# Shaping a nanobody against a phage ABA sandwich domain

Our target was a phage ABA sandwich domain-containing protein from the Sinorhizobium/Ensifer group: MAVADLIAELETAGEPDRGTDAKIALIFGWQRRVETAEGATKSRKVFWLHPKTGENRLPAFTYSVDAALELVDLVSPKSHGGVSWATDSKGVTCTVKVSEGAYSHAATPALAICVAALKLKKSEGNLEDEANVGL

We started from this nanobody: EVQLVESGGGVVQPGGSLRLSCAASGFTIRDYPLYWYRQAAGIERELIASITILGETDYVDSVKGRFTISRDNSENTMYLQMNSLRAEDTGLYYCATLDLESPDFDEVWGQGTLVTVSS

A model of the two together, with the target as the first chain:
């Protein structure tokens, strides 16, 4: 799953999704761990560990503006931004801009913020292909 | 079909080096989180190194500074460079990823490659 494909999915999504929250978390460095009880298949406990604090929580990025803004804070601390919306016969389109970044669009503010955060995170990642990693 | 195949395990003396490879087929490794695990005899598998979709790496303390995870997207292969090997590094080494197309993100594992550090 390319990050660009996830961005495109979010731009057209009509509703929030926990599977999408999990994919976003993996991109931003959350560690997914599974602990299985005693070799049984009855229950598996899935842990989502924050990349910096270790907190075990998968934030509801696509559901909550507050959660989506956690992504922005991770990738662009001390940023500023705005949310606007437009309504037409087909529904609501939300627009988000984070600092000097490009405009991002989605059906809800939370989804649009997720798009903006992923675009910013993807820009960081492009340095990996040319970066002298810790050398 | 998503598959992972490890190679490069062997016998090495303490202080030696070894490079493990994890060849992937059925998917593009750049688009997936990648992991190295190890399993000593009688112990559960432990995560020792990871690399995110965007290339950010993380390590457990016991291998920091000695092991380096990397990937070569053109060869669709992940590596684990192991330096300054110790007896406690002996074990079966697995590469892993997550099947992001499955609803529960099922784990995908290689078969494992054995590393033995002995004098």
């Amino acid at each position: 799953m390319a990050v660009a494909d996830l961005i495109a999915e979010l731009e057209t999504a009509g509703e929030p999704d926990r599977g999408t929250d999990a994919k976003i978390a993996l991109i931003f460095g959350w560690q997914r761990r599974v602990e299985t009880a005693e070799g049984a298949t009855k229950s598996r406990k899935v842990f989502w560990l924050h990349p910096k604090t270790g907190e075990n929580r998968l934030p509801a990025f696509t559901y909550s503006v507050d959660a989506a803004l956690e992504l922005v804070d991770l990738v662009s601390p001390k940023s500023h931004g705005g949310v606007s919306w437009a309504t037409d016969s087909k529904g609501v389109t939300c627009t988000v801009k984070v600092s000097e970044g490009a405009y991002s669009h989605a059906a809800t503010p939370a989804l649009a913020i997720c798009v903006a955060a992923l675009k910013l995170k993807k820009s960081e990642g492009n340095l990996e292909d040319e970066a002298n990693v810790g050398l | 079909e998503v598959q992972l195949v490890e190679s490069g395990g062997g016998v090495v003396q303490p202080g030696g080096s070894l490079r493990l490879s994890c060849a992937a087929s059925g998917f593009t490794i750049r688009d997936y989180p990648l992991y190295w695990y190890r399993q000593a005899a009688g112990i559960e598998r432990e995560l020792i190194a990871s690399i995110t979709i965007l290339g950010e790496t993380d390590y457990v303390d016991s291998v920091k500074g000695r092991f380096t995870i990397s990937r070569d997207n053109s060869e669709n292969t992940m590596y684990l460079q192991m330096n300054s090997l110790r007896a406690e590094d002996t074990g079966l080494y697995y590469c892993a990823t997550l099947d992001l197309e499955s609803p529960d993100f099922d784990e995908v594992w290689g078969q494992g490659t054995l590393v033995t550090v002995s004098s």

The site combined a helical face, around target Leu26 and Ile27, with a strand carrying Gln31 and Arg32, the amino terminus and nearby loops. Initially, the binder's CDR1 met target Met1 and Ala2, CDR2 reached Ile27 and Lys121, and CDR3 covered Leu26.

Every structure and binding outcome here was computed, and none was checked by experiment. A script chose the mutations, adding them to the best design so far, the template. Numbering is sequential along each chain, with no antibody scheme.

## 1. Asp58Asn and Glu101Asp

Grafting Asp58Asn and Glu101Asp onto the starting design improved its predicted grip. Binder Asp58 had only brushed target Gln31, whereas the neutral Asn58 settled against target Pro51. Binder position 101 lost a faint contact with target Met1. The new packing was the likelier source of the gain, though neither mutation was tested alone. This variant became the template.

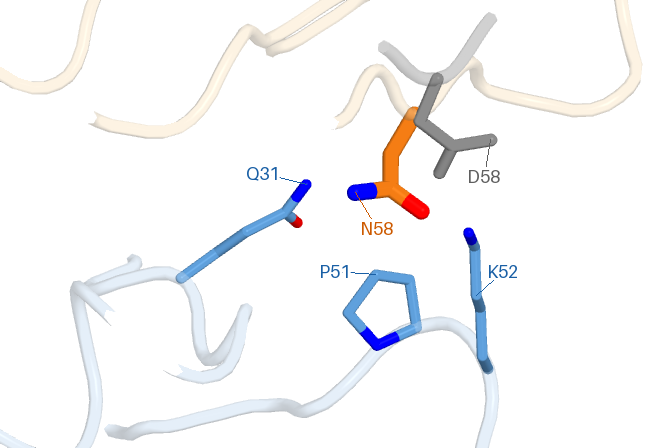
Asp58Asn, with the old side chain gray, the new one orange, and target Gln31, Pro51 and Lys52 blue. Dashes in these pictures mark polar contacts in a single prediction; the text goes by what most predictions agree on, which may be fewer bonds.

## 2. Pro33Thr and Leu98Val

So, the Pro33Thr and Leu98Val variant versus the template: the variant was predicted to bind far more weakly. Both original residues had rested on target Leu26, with binder Leu98 also reaching target Arg32. No reliable pose emerged, so the contacts could not explain the drop. We kept the template.

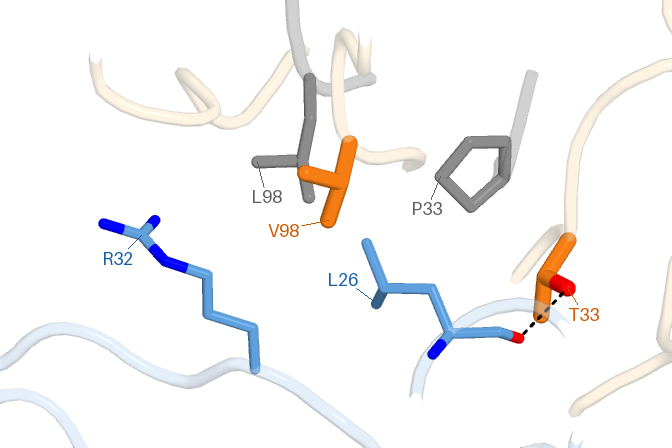
Pro33Thr and Leu98Val beside target Leu26 and Arg32.

## 3. Ser50Ala and Thr57Gly

For predicted binding, Ser50Ala with Thr57Gly was strongly detrimental. Binder Ser50 had hydrogen-bonded to target Gln31, and binder Thr57 had grazed target Lys52. Alanine lacks the hydroxyl and glycine makes a backbone more flexible, but with the variant's placement uncertain, either explanation remained a guess. Both mutations were dropped.

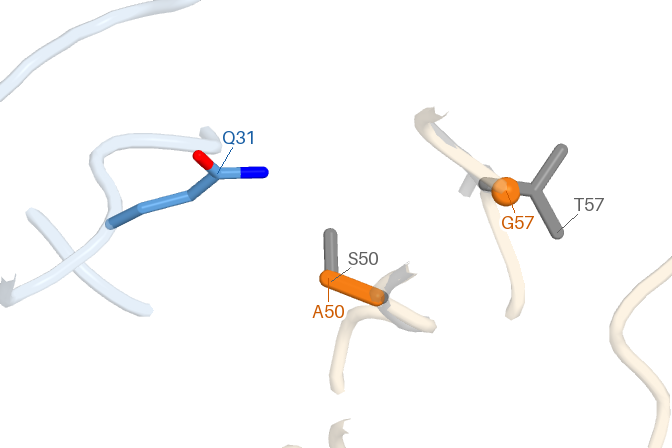
Ser50Ala and Thr57Gly, laid onto the template's pose, near target Gln31.

## 4. Arg30Tyr and Thr52Phe

Adding Arg30Tyr and Thr52Phe greatly loosened the modelled grip. In the template, binder Arg30 lay just within reach of target Asp129, and binder Thr52 skimmed target Leu26 and Gly29. The variant found no convincing position, perhaps because an aromatic ring needed more room than threonine had occupied. The template stood.

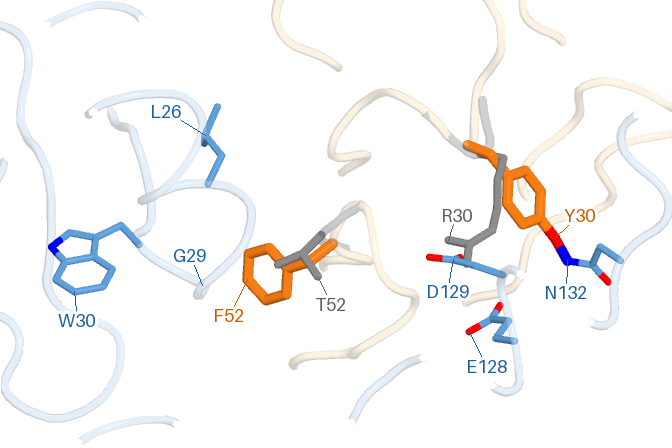
Arg30Tyr and Thr52Phe with target Leu26, Gly29, Trp30 and Asp129.

## 5. Pro33Thr and Leu54Trp

Now, Pro33Thr with Leu54Trp versus the template: the variant was predicted to bind tighter. Binder Pro33 had simply leaned on target Leu26, whereas threonine, which can donate hydrogen bonds, bonded to its backbone. Binder Trp54 kept leucine's contacts with target Val3 and Lys121, added Phe28 and Lys122, and hydrogen-bonded to the backbone of Ile27.

The pose shifted, too. Binder Tyr35 gained a hydrogen bond to the target's Trp30 backbone, while those from binder Asp31 to target Met1 and binder Ser50 to target Gln31 disappeared. Pro33Thr had fared badly with Leu98Val, so its companion evidently mattered. We carried both mutations forward.

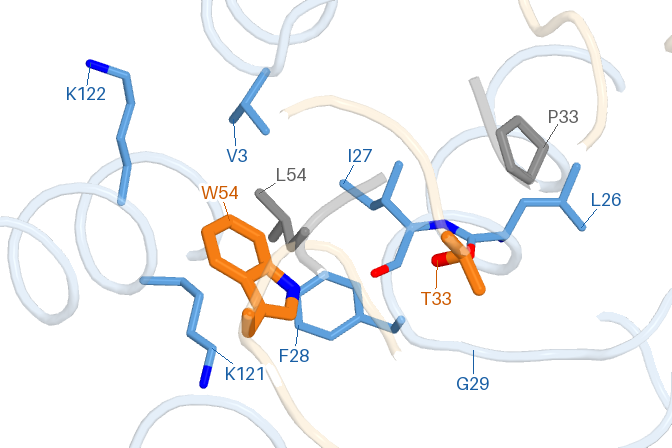
Pro33Thr and Leu54Trp with target Val3, Leu26, Ile27, Phe28 and Lys121.

## 6. Asp31Val and Ile53Phe

For computed binding, Asp31Val with Ile53Phe was very harmful. Binder Asp31 had sat against target Met1 and Ala2, and binder Ile53 against target Ile27. Phenylalanine may have crowded that spot, although there was no trustworthy pose to check. Neither mutation was kept.

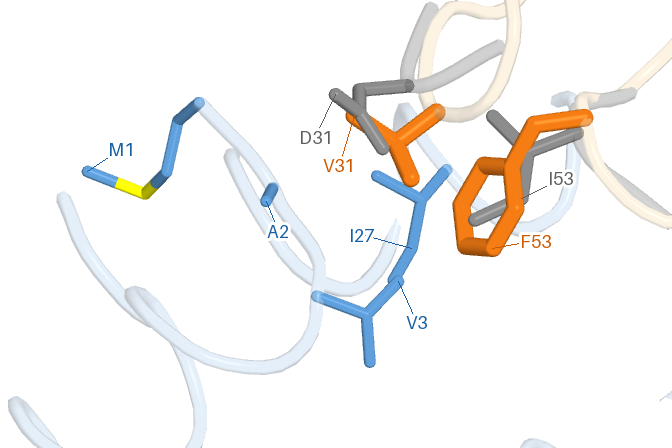
Asp31Val and Ile53Phe, laid onto the template's pose, near target Met1, Ala2 and Ile27.

## 7. Asn58Glu and Asp101Trp

Grafting on Asn58Glu and Asp101Trp sharply weakened the predicted grip. Binder Asn58 had touched target Pro51 and hydrogen-bonded to Lys52, while binder Asp101 hardly met target Met1. Glutamate might have seemed a natural partner for that lysine, yet the variant could not be placed reliably, leaving the cause unresolved. The template stayed.

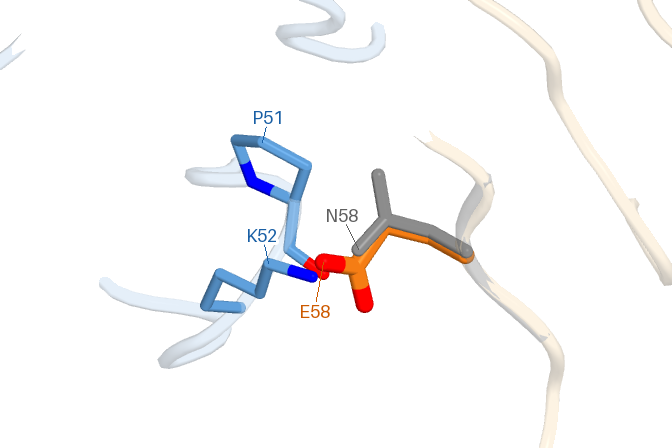
Asn58Glu, laid onto the template's pose, beside target Pro51 and Lys52.

## 8. Asp31His and Leu98Val

So, Asp31His with Leu98Val versus the template: the variant was predicted to bind far tighter. Binder His31 met target Met1 and Ala2, as aspartate had. The smaller Val98 kept target Leu26 but let go of Arg32. Elsewhere, binder Thr33 gained a hydrogen bond to the target's Ile27 backbone, and binder Phe105 reached target Gly19. Binder Trp54 took over from Ile53 against target Ile27, leaving target Val3 and Lys122.

The gain may therefore have come from the interface settling differently. Notice that Thr33 and Val98, unsuccessful in variant 2, now worked together in new surroundings. This became the template.

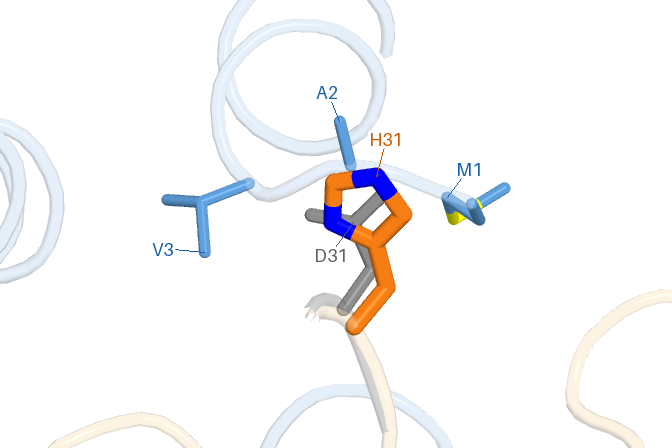
Asp31His beside target Met1, Ala2 and Val3.

## 9. Leu100Met and Phe105Asp

For modelled binding, Leu100Met with Phe105Asp was severely detrimental. Binder Leu100 had covered target Leu26, and binder Phe105 had spread across target Gly19, Ala22, Lys23, Leu26 and Arg32. No dependable pose remained, plausibly because a small, charged side chain could not replace that broad, nonpolar ring. We discarded the pair.

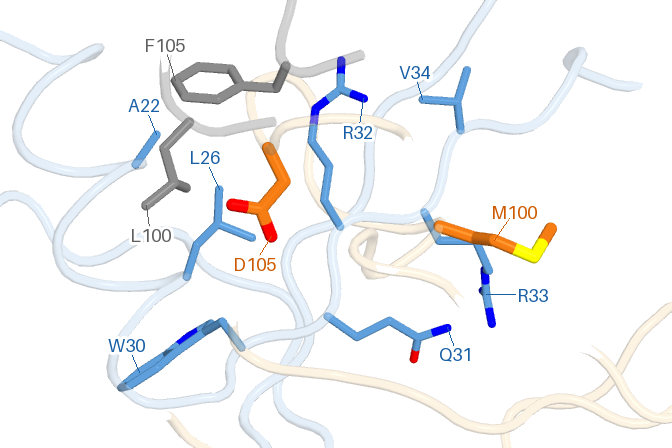
Leu100Met and Phe105Asp, laid onto the template's pose, near target Ala22, Leu26 and Arg32.

## 10. Tyr35Gly and Leu100Asp

Putting Tyr35Gly and Leu100Asp into the template greatly loosened its computed grip. Glycine removed the binder side chain that had bonded to the target's Trp30 backbone and lain against Gln31. Aspartate put a charge where leucine had met target Leu26. Either could have accounted for the lack of a settled pose, and neither was retained.

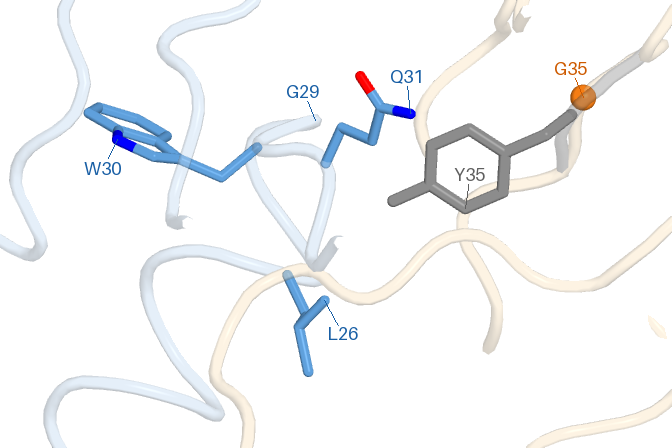
Tyr35Gly, laid onto the template's pose, near target Leu26, Trp30 and Gln31.

## 11. Tyr35Leu and Glu56Asp

Next, Tyr35Leu with Glu56Asp versus the template: the variant was expected to bind much more weakly. Binder Asp56 preserved the salt bridge to target Lys121, but Leu35 made no lasting contact. The pose moved, and binder Thr33 lost its bond to target Ile27. That suggested the missing tyrosine mattered, although the shorter acid could also have pulled the binder aside. We kept the template.

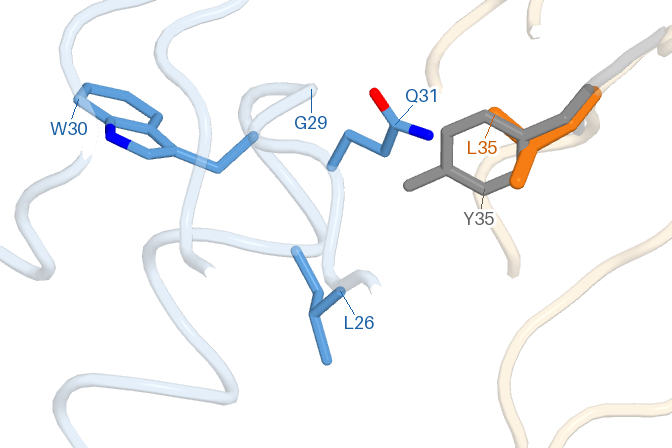
Tyr35Leu with target Leu26, Gly29, Trp30 and Gln31.

## 12. Arg30Ser and Phe105Leu

For predicted binding, Arg30Ser with Phe105Leu was highly detrimental. Binder position 30 lost its salt bridge to target Asp129. Binder Leu105 contacted target Leu26, Arg32 and Trp48, and its backbone bonded to Arg32, but it left Gly19, Ala22 and Lys23 uncovered. Either loss could have contributed, and the template was unchanged.

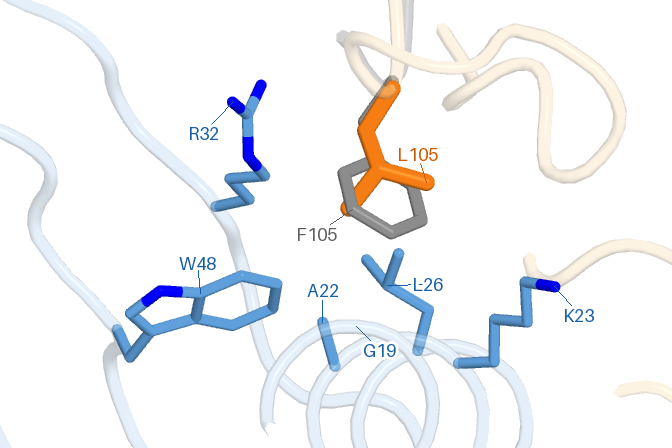
Phe105Leu with target Gly19, Ala22, Lys23, Leu26, Arg32 and Trp48.

## 13. Leu100Arg and Asp104Thr

Grafting on Leu100Arg and Asp104Thr left the modelled grip far looser, with no clear pose. Binder Asp104 had bonded to target Arg32 through backbone, which threonine could in principle preserve. Suspicion thus fell more on the charged arginine replacing leucine against target Leu26, though this was not isolated. Both were set aside.

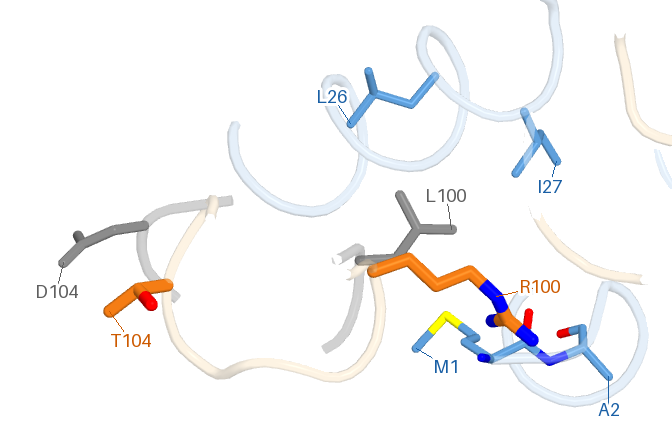
Leu100Arg and Asp104Thr, laid onto the template's pose, near target Met1, Ala2, Leu26 and Ile27.

## 14. Thr33Pro and Asn58Asp

So, Thr33Pro with Asn58Asp versus the template: restoring these starting residues gave much weaker predicted binding. Proline could not supply threonine's hydrogen bonds to the target backbone at Leu26 and Ile27, and binder Asp58 only skimmed target Gln31 and Pro51. As the pose shifted, binder Tyr35 lost target Trp30 and Gln31, and binder Tyr37 lost its bond to Gln31. These contacts seemed to depend on one another. The template held.

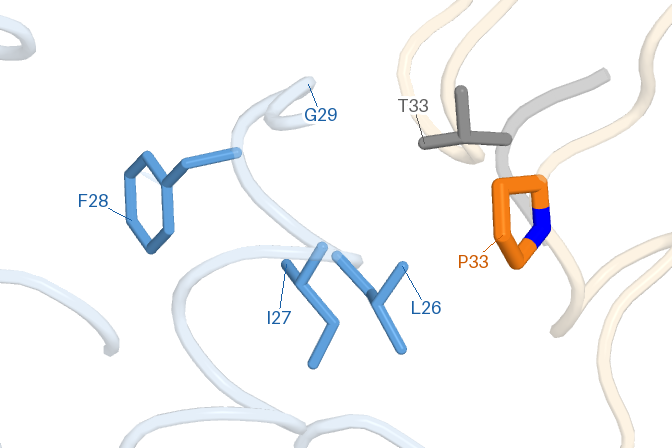
Thr33Pro beside target Leu26, Ile27, Phe28 and Gly29.

## 15. Asn58Gln and Val98Asp

For computed binding, Asn58Gln with Val98Asp was strongly detrimental. Binder Asn58 had rested on target Pro51, and binder Val98 on target Leu26. The variant had no credible placement. Burying a charge against leucine was a plausible cost, though the longer amide might also have fitted poorly. Neither mutation was adopted.

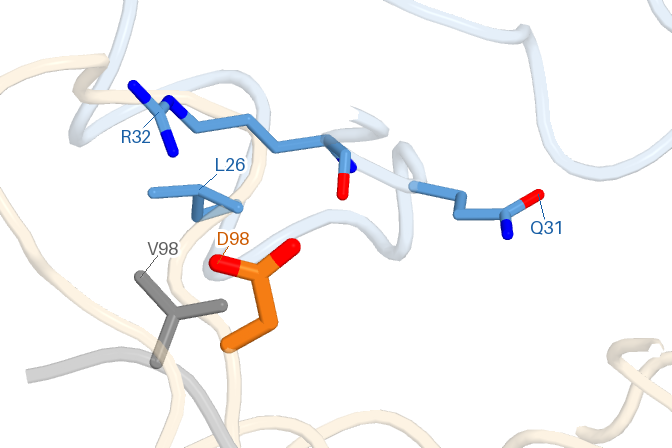
Val98Asp, laid onto the template's pose, near target Leu26, Gln31 and Arg32.

## What the target wanted

The best design was variant 8, predicted to bind far better than the start. It carried Asp31His, Pro33Thr, Leu54Trp, Asp58Asn, Leu98Val and Glu101Asp: EVQLVESGGGVVQPGGSLRLSCAASGFTIRHYTLYWYRQAAGIERELIASITIWGETNYVDSVKGRFTISRDNSENTMYLQMNSLRAEDTGLYYCATVDLDSPDFDEVWGQGTLVTVSS

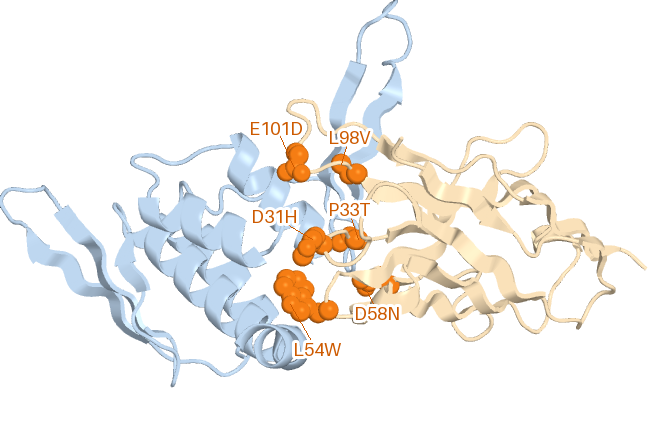
The final complex, with the target pale blue, the binder pale orange, and side chains that differ from the start as orange spheres.

Because mutations came in pairs, the preferences at individual positions were inferences. The predictions favored nonpolar cover for target Leu26, supplied by binder Val98, Leu100 and the broad ring of Phe105. They also favored a large aromatic at binder position 54, against target Ile27, Phe28 and Lys121.

Around that packing, they favored hydroxyl-bearing side chains, binder Thr33 and Tyr35, bonding to exposed target backbone, with binder Tyr37 engaging target Gln31. At the edges, binder His31 met the target's amino terminus, a compact, neutral Asn58 met target Pro51, and binder Arg30 and Glu56 paired with target Asp129 and Lys121, respectively.

The predictions disfavored variants that put charge at binder positions 98, 100 or 105, removed the rings at 35 or 105, or introduced phenylalanine at 52 or 53.